# Reading an Antibody Interface on a Yippee-like Protein

## The site and the starting antibody

How does an antibody hold a surface that is greasy and charged at once? The site on this target, protein yippee-like from *Trypanosoma congolense*, posed that problem. Phenylalanines and a tyrosine lay along its strands, two adjacent prolines sat in a loop, and acidic and basic side chains were scattered between them. A binder had to cover the aromatic surface without leaving charges unpaired or facing their own kind.

Target sequence: MVQRFRVLMGGSEGYSCRRCGAHLCDVGDVISREFRGKHGKAYLVNRCFNFYFGPPEEKELRTGKHIVRDTFCSNCDAYFGWTYDFAYEDKQRYKISRFVMERKLLQLVSVPPPSPTGGEVAT

The starting binder was an antibody Fv, a heavy-chain variable domain paired with a light-chain one.

Starting design, heavy chain then light chain: VH: EVQLVESGGGLVQPGGSLRLSCAASGFSFRLYYMHWVRQAPGKGLEWVASILTPVGLTYYADSVKGRFTISADTSKNTAYLQMNSLRAEDTAVYYCARNYGSGFDYWGQGTLVTVSS VL: DIQMTQSPSSLSASVGDRVTITCRASQRVYGNNLVAWYQQKPGKAPKLLIYSASRLQSGVPSRFSGSRSGTDFTLTISSLQPEDFATYYCQQRDYGGKWTFGQGTKVEIK

In silico complex, binder last:
């Protein structure tokens, strides 16, 4: 049966800047794992934290022309991806205001769950 | 050298219209967010409108939505603010500004709009 | 809409003083940190000092710094100079593309 409160289990996960460890997004904000960045696999994510934008640039991507801005870690200046300001192709407009994060530039970090002690342990 | 120059301010009666211009030089106007920000005499800054050139993606403050229209002509390196149904509370110095990355890094010197009987 | 509440509205200070200005957002701002600070002198356009809460704009003296704690954002001038007497504004962007300024803080000579 469902354990009512697994206080002994849980935690949250985020992707951090691989260079400096600053938190950049929550795992729950990942929309797609099927994206590609400049240097390999990437995530499409709904929102990022602790970043700043570069200037808008027009780019011809595999899925058509877009206007994007590179994103940089605000703690250490490391590039980690880009955001979509505009998509010329209607089918691509779902990306607007979302972020591409390059997997090689990230580190998965888990917040440890609250320490369990417990009367109840499953057998 | 990046430069923004506003023009078109003046005295207008309530209910009237005015069109402001922001001429840009020293950078490619084609791929920037451009903004209008106003400041009533003795008061603080208030964001008015934004446009992403060249594609005409626009955003407006609630206080001006439906009355003001931001536009741009990338061939003239110029942004515009068409102000209709003007009210006394629209009296302000109107600045244009460029958005580079996360802040408004260049501003014009402003043009005064006075809405008075 | 996000409100940006700046405090104090004004302050008097002497050259050499440490000055701190606070801006509180009514809810989380874009990216938790997309807040900028501007300096404005009478009759002049605003000048960008700080972007992304803590990043110093090129050409701005290092005595200016910014920080964030939750929805509270702080501009600090570590040692006030004669040219720093001005009005300061914070600014944020929301997720819908709207921008909001704080109401300003006037820093006056004591």
């Amino acid at each position: 049966m469902v354990q009512r409160f697994r206080v002994l289990m849980g935690g949250s996960e985020g992707y951090s800047c691989r260079r400096c460890g600053a938190h950049l997004c929550d795992v729950g904000d990942v929309i797609s794992r099927e994206f590609r960045g400049k240097h390999g696999k990437a995530y499409l994510v709904n929102r990022c934290f602790n970043f700043y934008f570069g200037p808008p640039e027009e780019k011809e991507l595999r899925t058509g022309k877009h206007i994007v801005r590179d994103t940089f870690c605000s703690n250490c200046d490391a590039y980690f991806g880009w955001t979509y300001d505009f998509a010329y192709e209607d089918k691509q407009r779902y990306k607007i205001s979302r972020f591409v994060m390059e997997r090689k530039l990230l580190q998965l970090v888990s917040v440890p769950p609250p320490s369990p002690t417990g009367g109840e342990v499953a057998t | 050298e990046v430069q923004l120059v506003e023009s078109g301010g003046g005295l207008v009666q309530p209910g009237g219209s005015l069109r402001l211009s922001c001429a840009a030089s020293g950078f490619s106007f084609r791929l920037y967010y451009m903004h209008w920000v106003r400041q009533a005499p003795g008061k603080g800054l208030e964001w008015v409108a934004s446009i992403l050139t060249p594609v005409g993606l626009t955003y407006y403050a609630d206080s001006v939505k439906g009355r003001f229209t931001i536009s741009a002509d990338t061939s003239k390196n110029t942004a515009y603010l068409q102000m209709n149904s003007l009210r006394a509370e629209d009296t302000a110095v109107y600045y244009c500004a460029r958005n580079y990355g996360s802040g408004f890094d260049y501003w014009g010197q402003g043009t005064l709009v006075t809405v008075s009987s | 809409d996000i409100q940006m509440t700046q405090s104090p509205s004004s302050l008097s200070a002497s050259v050499g003083d440490r000055v701190t200005i606070t801006c509180r957002a009514s809810q989380r701002v874009y990216g938790n940190n997309l807040v900028a600070w501007y300096q404005q002198k009478p009759g002049k356009a605003p000048k960008l000092l700080i972007y992304s809460a803590s990043r110093l704009q090129s050409g701005v003296p290092s005595r200016f710094s910014g920080s964030r704690s939750g929805t509270d954002f702080t501009l600090t001038i570590s040692s006030l100079q004669p040219e720093d007497f001005a009005t300061y504004y914070c600014q944020q962007r929301d997720y819908g593309g709207k921008w909001t300024f704080g109401q300003g803080t006037k820093v006056e000579i004591k």

Residues are numbered sequentially along each chain. All structures and outcomes below were computed, not measured at the bench.

In the starting model, heavy-chain Arg30 formed a salt bridge with target Glu58, and light-chain Arg55 formed one with target Asp77. Heavy-chain Leu31 lay against target Pro56 and Ile67, while light-chain Tyr30 met target Phe53 and Phe99. Each mutant below was compared with the incumbent, the best design up to that point.

## Heavy-chain CDR-H3 and CDR-H2

The first mutant carried heavy-chain Ser102 to Ala, in CDR-H3. When compared with the incumbent, this substitution was predicted to produce looser binding, so the starting design stayed in place. Ser102 had hydrogen-bonded to the backbone of target Phe53; Ala102 made no lasting contact with the target. The likely reason is that alanine has no polar group with which to replace that bond.

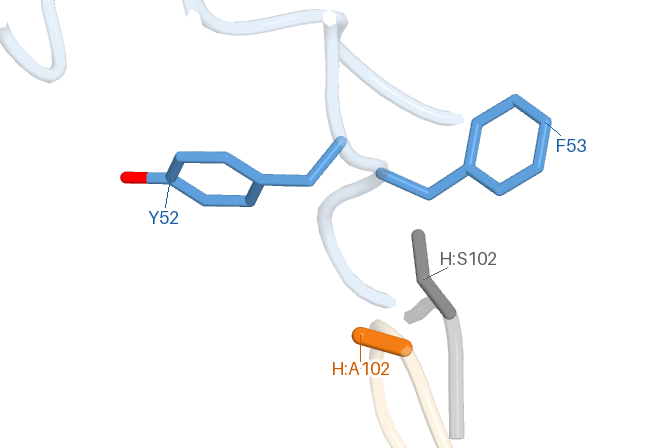
Heavy-chain Ser102 to Ala, with the old side chain in gray, the new one in orange and target residues Tyr52 and Phe53 in blue. The close-ups each come from a single predicted structure, whose polar contacts are dashed; the text counts only contacts that most of the models share.

The next mutant carried heavy-chain Leu52 to Val, in CDR-H2. Here's what it did to this binder: it was predicted to lower affinity by a large margin, and the incumbent was kept. Leu52 had only brushed target Ile67, Asp85 and Phe86. The model of the mutant did not settle on a trustworthy placement, so its contacts could not be compared and the cause stayed open.

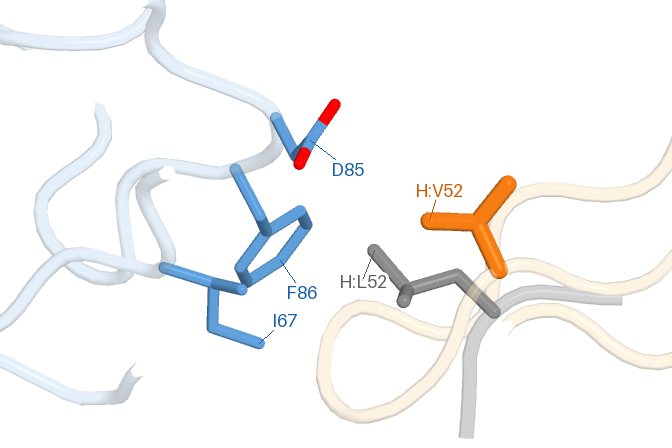
Heavy-chain Leu52 to Val, laid onto the earlier design's pose, with target residues Ile67, Asp85 and Phe86.

Heavy-chain Tyr100 to Pro came next, in CDR-H3. The mutant's predicted grip on the target neither tightened nor loosened, and the incumbent was retained. Tyr100 had rested against target Pro55; Pro100 touched Gly54, Pro55 and Pro56 only lightly. Heavy-chain Tyr33 also lost its contact with target Arg69. The contacts alone do not show why these losses cost so little.

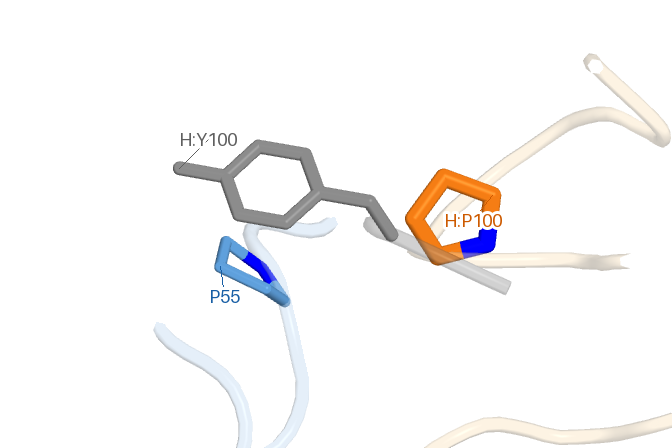
Heavy-chain Tyr100 to Pro, with target residue Pro55.

At the same position, another mutant carried heavy-chain Tyr100 to Val. Against the incumbent, this substitution was predicted to give looser binding, and it was not carried forward. Val100 still lay against target Pro55, and Tyr33 again lost Arg69. Since the proline mutant shared that loss without a penalty, the contacts do not explain the difference.

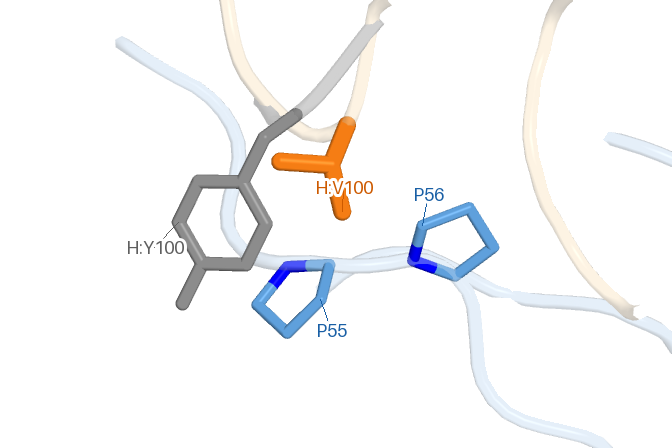
Heavy-chain Tyr100 to Val, with target residues Pro55 and Pro56.

The following mutant carried heavy-chain Pro54 to Val, in CDR-H2. Here's what it did to this binder: it was predicted to raise affinity, and it became the new incumbent. The residue itself changed little, touching target Ile67 and Tyr88 lightly before and after. Its neighbors changed more. Heavy-chain Tyr32 now reached target Pro56, and Tyr100 reached Gly54 and Pro56, while Tyr33 gave up its contacts with Arg69 and Asp85, including a hydrogen bond to Asp85. The gain may therefore have come from added aromatic cover over the proline loop.

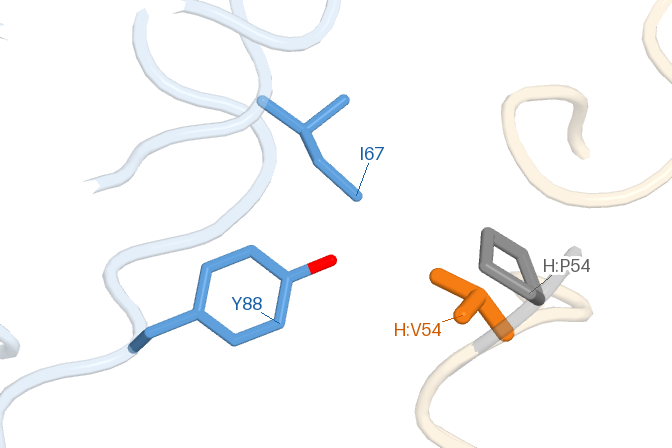
Heavy-chain Pro54 to Val, with target residues Ile67 and Tyr88.

## Light-chain CDR-L1 and heavy-chain CDR-H2

With Val54 in place, a mutant carried light-chain Tyr30 to Trp, in CDR-L1. Its predicted grip on the target loosened, so the incumbent stood. Tyr30 had covered target Phe51, Phe53 and Phe99. Trp30 kept the last two and added Ser97, while light-chain Leu34 took up contact with Phe51 and Phe53. On the heavy chain, Leu31 lost Ile67 and the backbone of Tyr100 lost its hydrogen bond to target Arg69. Perhaps the larger ring fitted only at the expense of contacts elsewhere.

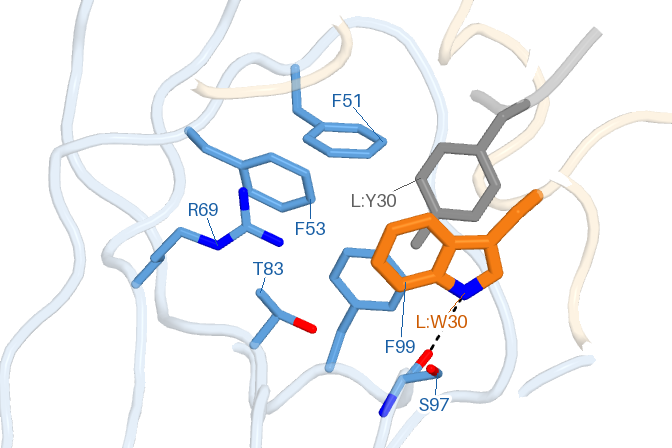
Light-chain Tyr30 to Trp, with target residues Phe51, Phe53, Arg69, Thr83, Ser97 and Phe99.

Another mutant carried heavy-chain Leu52 to Pro. Measured against the incumbent, it was predicted to bind more loosely, and it was set aside. Leu52 had lain against target Asp85; Pro52 held no steady contact. Val54 moved onto target Phe86, but light-chain Ser52 lost its hydrogen bond to the backbone of Phe51, and light-chain Arg55 lost its packing against Ser74. The smaller proline side chain probably covered too little of the target here.

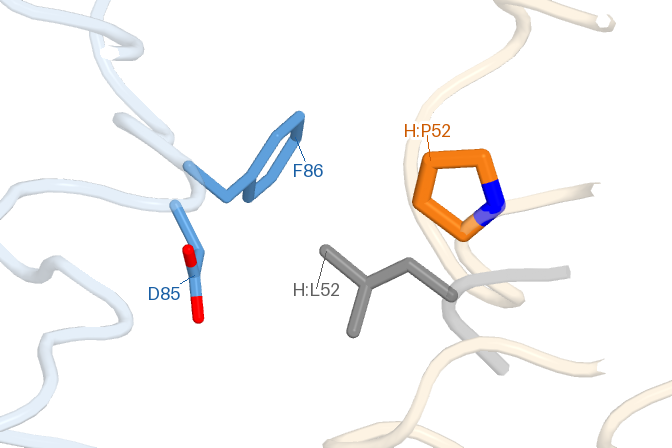
Heavy-chain Leu52 to Pro, with target residues Asp85 and Phe86.

## Heavy-chain CDR-H1 and light-chain CDR-L1

In CDR-H1, a mutant carried heavy-chain Tyr32 to Trp. Here's what it did to this binder: it was predicted to lower affinity, leaving the incumbent unchanged. Tyr32 had touched target Pro56, and Trp32 touched both Pro55 and Pro56. Yet Tyr100 lost Gly54, Pro56 and its backbone hydrogen bond to Arg69. The bulkier ring may have crowded Tyr100 off the proline loop that the two residues shared.

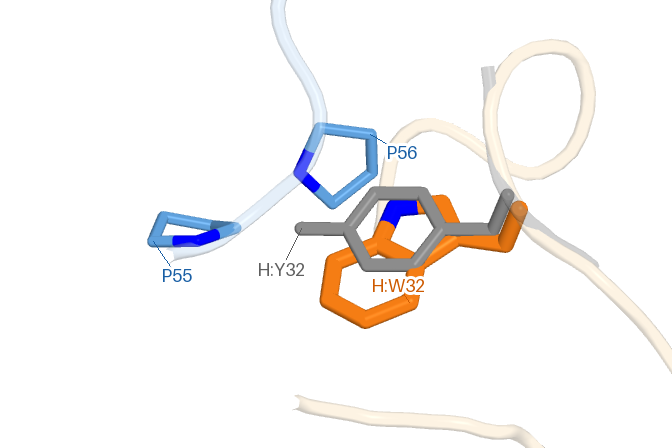
Heavy-chain Tyr32 to Trp, with target residues Pro55 and Pro56.

On the light chain, a mutant carried Gly31 to Asn. Its grip on the target was predicted to loosen, and the incumbent remained. Gly31 had paired backbone to backbone with target Asn50. Asn31 merely grazed Cys48 and Phe99, and the whole pose shifted. Heavy-chain Tyr33 regained Asp85, heavy-chain Leu52 gained Phe86, and the backbone of light-chain Val29 bonded to Arg47, but Tyr100 lost Pro56 and its bond to Arg69. A likely cause is that the added side chain did not fit where glycine had allowed a close approach.

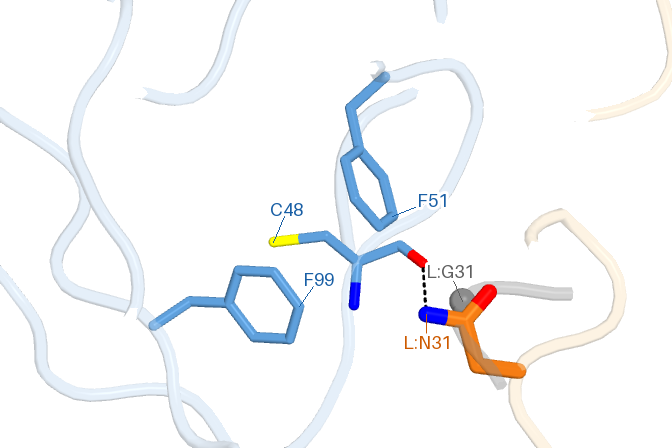
Light-chain Gly31 to Asn, with the old binder laid onto the new pose and target residues Cys48, Phe51 and Phe99.

The next mutant carried heavy-chain Leu31 to Phe. Relative to the incumbent, this substitution was predicted to produce much looser binding, and it was dropped. Leu31 had lain against target Pro56, Glu57, Glu58 and Ile67; Phe31 kept only Pro56 and Glu58. Val54 picked up Ile67, while Tyr100 lost Gly54, Pro56 and its bond to Arg69. The larger, flat ring was probably a poorer fit than leucine in this spot.

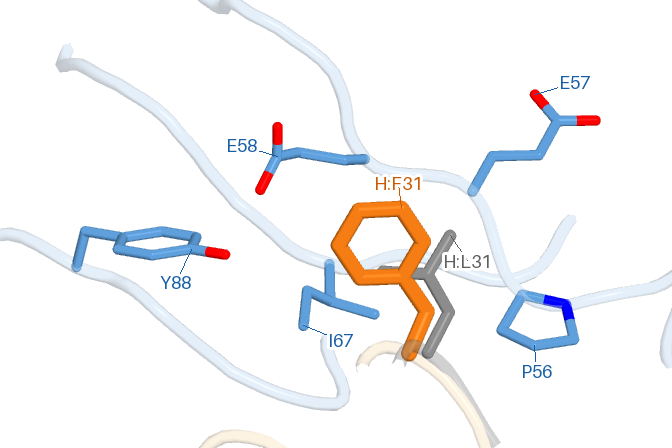
Heavy-chain Leu31 to Phe, with target residues Pro56, Glu57, Glu58, Ile67 and Tyr88.

Then came heavy-chain Tyr32 to Arg. Here's what it did to this binder: it was predicted to lower affinity severely, and the incumbent held. Arg32 left Pro56 and only skimmed Pro55. Tyr33 moved onto Pro56 and recovered its packing and hydrogen bond with Asp85, but Tyr100 lost the same three contacts as in the tryptophan mutant. A charged side chain likely suits this nonpolar proline surface less well than an aromatic one.

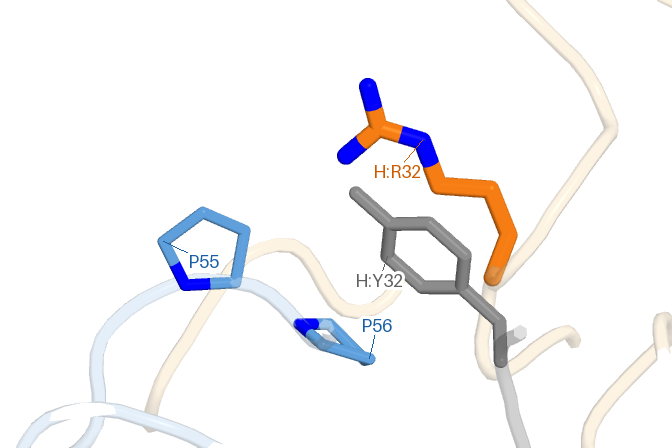
Heavy-chain Tyr32 to Arg, with target residues Pro55 and Pro56.

## Light-chain CDR-L2

In CDR-L2, a mutant carried light-chain Arg55 to Asp. Its predicted grip on the target loosened dramatically, and the incumbent was untouched. Arg55 had covered target Tyr52 and Ser74, hydrogen-bonded to the backbone of Ser74 and formed the salt bridge with Asp77. No reliable pose emerged for the mutant, so its new contacts are unknown. Still, the substitution put a negative charge where a positive one had paired with an acid, and repulsion is a reasonable inference.

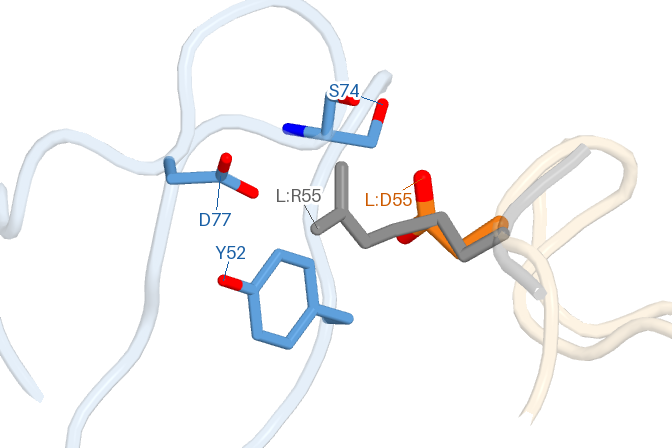
Light-chain Arg55 to Asp, with target residues Tyr52, Ser74 and Asp77.

Nearby, a mutant carried light-chain Ser52 to Trp. Compared with the incumbent, it was predicted to bind more loosely, and it went no further. Ser52 had hydrogen-bonded to the backbone of target Phe51. Trp52 instead spread over Phe51, Tyr52 and Phe53. Light-chain Arg28 gained Phe49 but came close to the like charge of Arg47, and on the heavy chain Leu31 lost Glu57 while Tyr100 lost Gly54 and its bond to Arg69. The new aromatic contact apparently did not repay the lost polar ones.

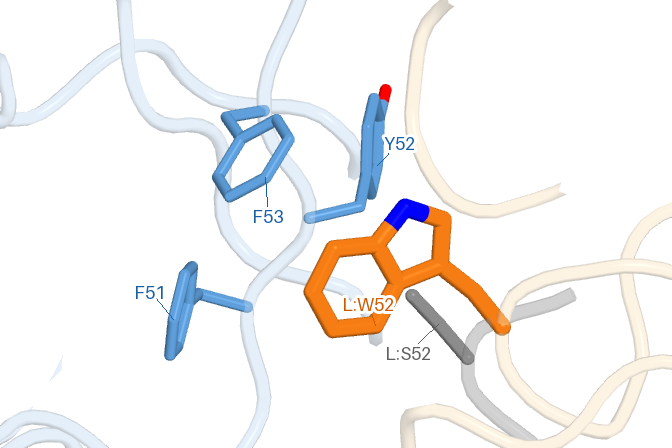
Light-chain Ser52 to Trp, with target residues Phe51, Tyr52 and Phe53.

## CDR-H3, CDR-L1 and CDR-H2 revisited

Back in CDR-H3, a mutant carried heavy-chain Tyr100 to Trp. Here's what it did to this binder: it was predicted to lower affinity, and the incumbent stayed. Trp100 kept Gly54, Pro55 and Pro56, but the backbone hydrogen bond to Arg69 disappeared, as did light-chain Ser52's bond to the backbone of Phe51. The loss of these two polar contacts may account for the result.

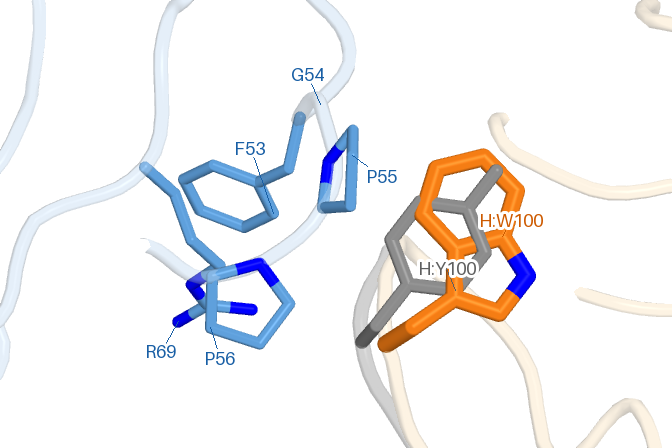
Heavy-chain Tyr100 to Trp, with target residues Phe53, Gly54, Pro55, Pro56 and Arg69.

In CDR-L1, a mutant carried light-chain Tyr30 to Arg. Its grip on the target was predicted to loosen greatly, and it was rejected. Arg30 left all three phenylalanines and turned to Ser97, packing against it and forming a hydrogen bond. Leu34 covered Phe51, but light-chain Arg93 now sat near the like charge of Arg69, Gly31 lost its pairing with Asn50, and Tyr100 lost Pro56 and Arg69. A charged side chain was probably a poor replacement for an aromatic one among phenylalanines.

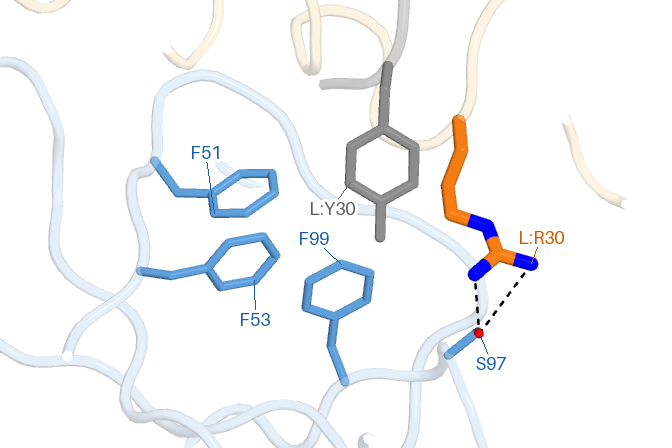
Light-chain Tyr30 to Arg, with target residues Phe51, Phe53, Ser97 and Phe99.

In CDR-H2, a mutant carried heavy-chain Leu52 to Phe. Set against the incumbent, this substitution was predicted to produce tighter binding, and it became the new incumbent. Leu52 had rested against Asp85 alone; Phe52 reached Ile67, Asp85 and Phe86. The larger aromatic side chain likely covered more of the nonpolar surface here.

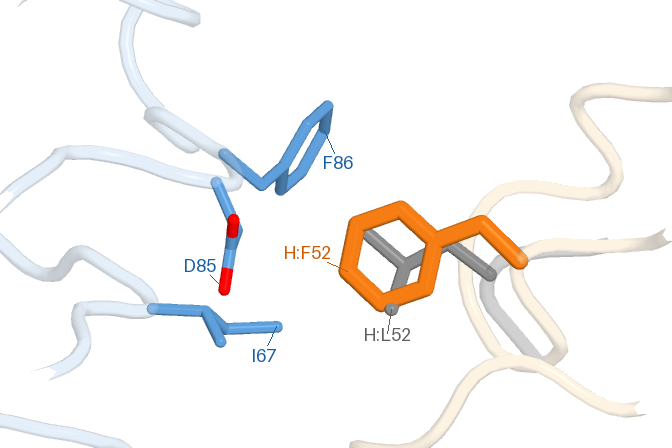
Heavy-chain Leu52 to Phe, with target residues Ile67, Asp85 and Phe86.

## The whole interface

The overall best design carried two substitutions, heavy-chain Pro54 to Val and Leu52 to Phe. It was predicted to bind far better than the starting antibody, with a confidently modelled interface.

Final design, heavy chain then light chain: VH: EVQLVESGGGLVQPGGSLRLSCAASGFSFRLYYMHWVRQAPGKGLEWVASIFTVVGLTYYADSVKGRFTISADTSKNTAYLQMNSLRAEDTAVYYCARNYGSGFDYWGQGTLVTVSS VL: DIQMTQSPSSLSASVGDRVTITCRASQRVYGNNLVAWYQQKPGKAPKLLIYSASRLQSGVPSRFSGSRSGTDFTLTISSLQPEDFATYYCQQRDYGGKWTFGQGTKVEIK

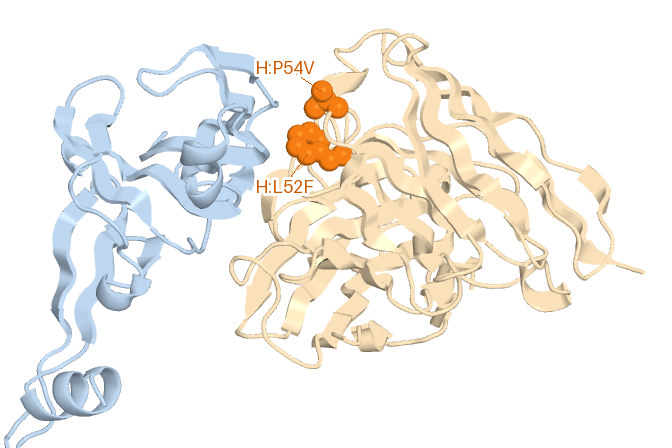
The whole final complex, with the target in pale blue, the binder in pale orange and the side chains that differ from the start as orange spheres.

What, then, does this target want from a binder? The predictions favored a large aromatic at heavy-chain 52, where phenylalanine spanned Ile67, Asp85 and Phe86; valine and proline both fared worse. At heavy-chain 54, valine was favored over proline, though its benefit seemed to arise through neighboring residues.

Over the proline loop, tyrosine was favored at heavy-chain 32, ahead of tryptophan and arginine. Heavy-chain 100 was less clear-cut: tyrosine did better than valine or tryptophan, but proline matched it in the starting design. Leucine was favored over phenylalanine at heavy-chain 31, so a larger ring was not a universal remedy.

On the light chain, the predictions favored tyrosine at 30 against the phenylalanines, glycine at 31 beside Asn50, and serine over tryptophan at 52. Arginine at 55 should be kept to pair with Asp77, and an acid there avoided. Heavy-chain Arg30 paired with Glu58 in the final model, but it was never varied. Heavy-chain Ser102 was favored over alanine at the start, though its hydrogen bond was no longer among the final contacts.

One pattern deserves attention: many of the weaker mutants also lost the backbone hydrogen bond from heavy-chain Tyr100 to Arg69. That is an association, not a proven cause, but it suggests judging a substitution by what it does to its neighbors as well as by what it touches.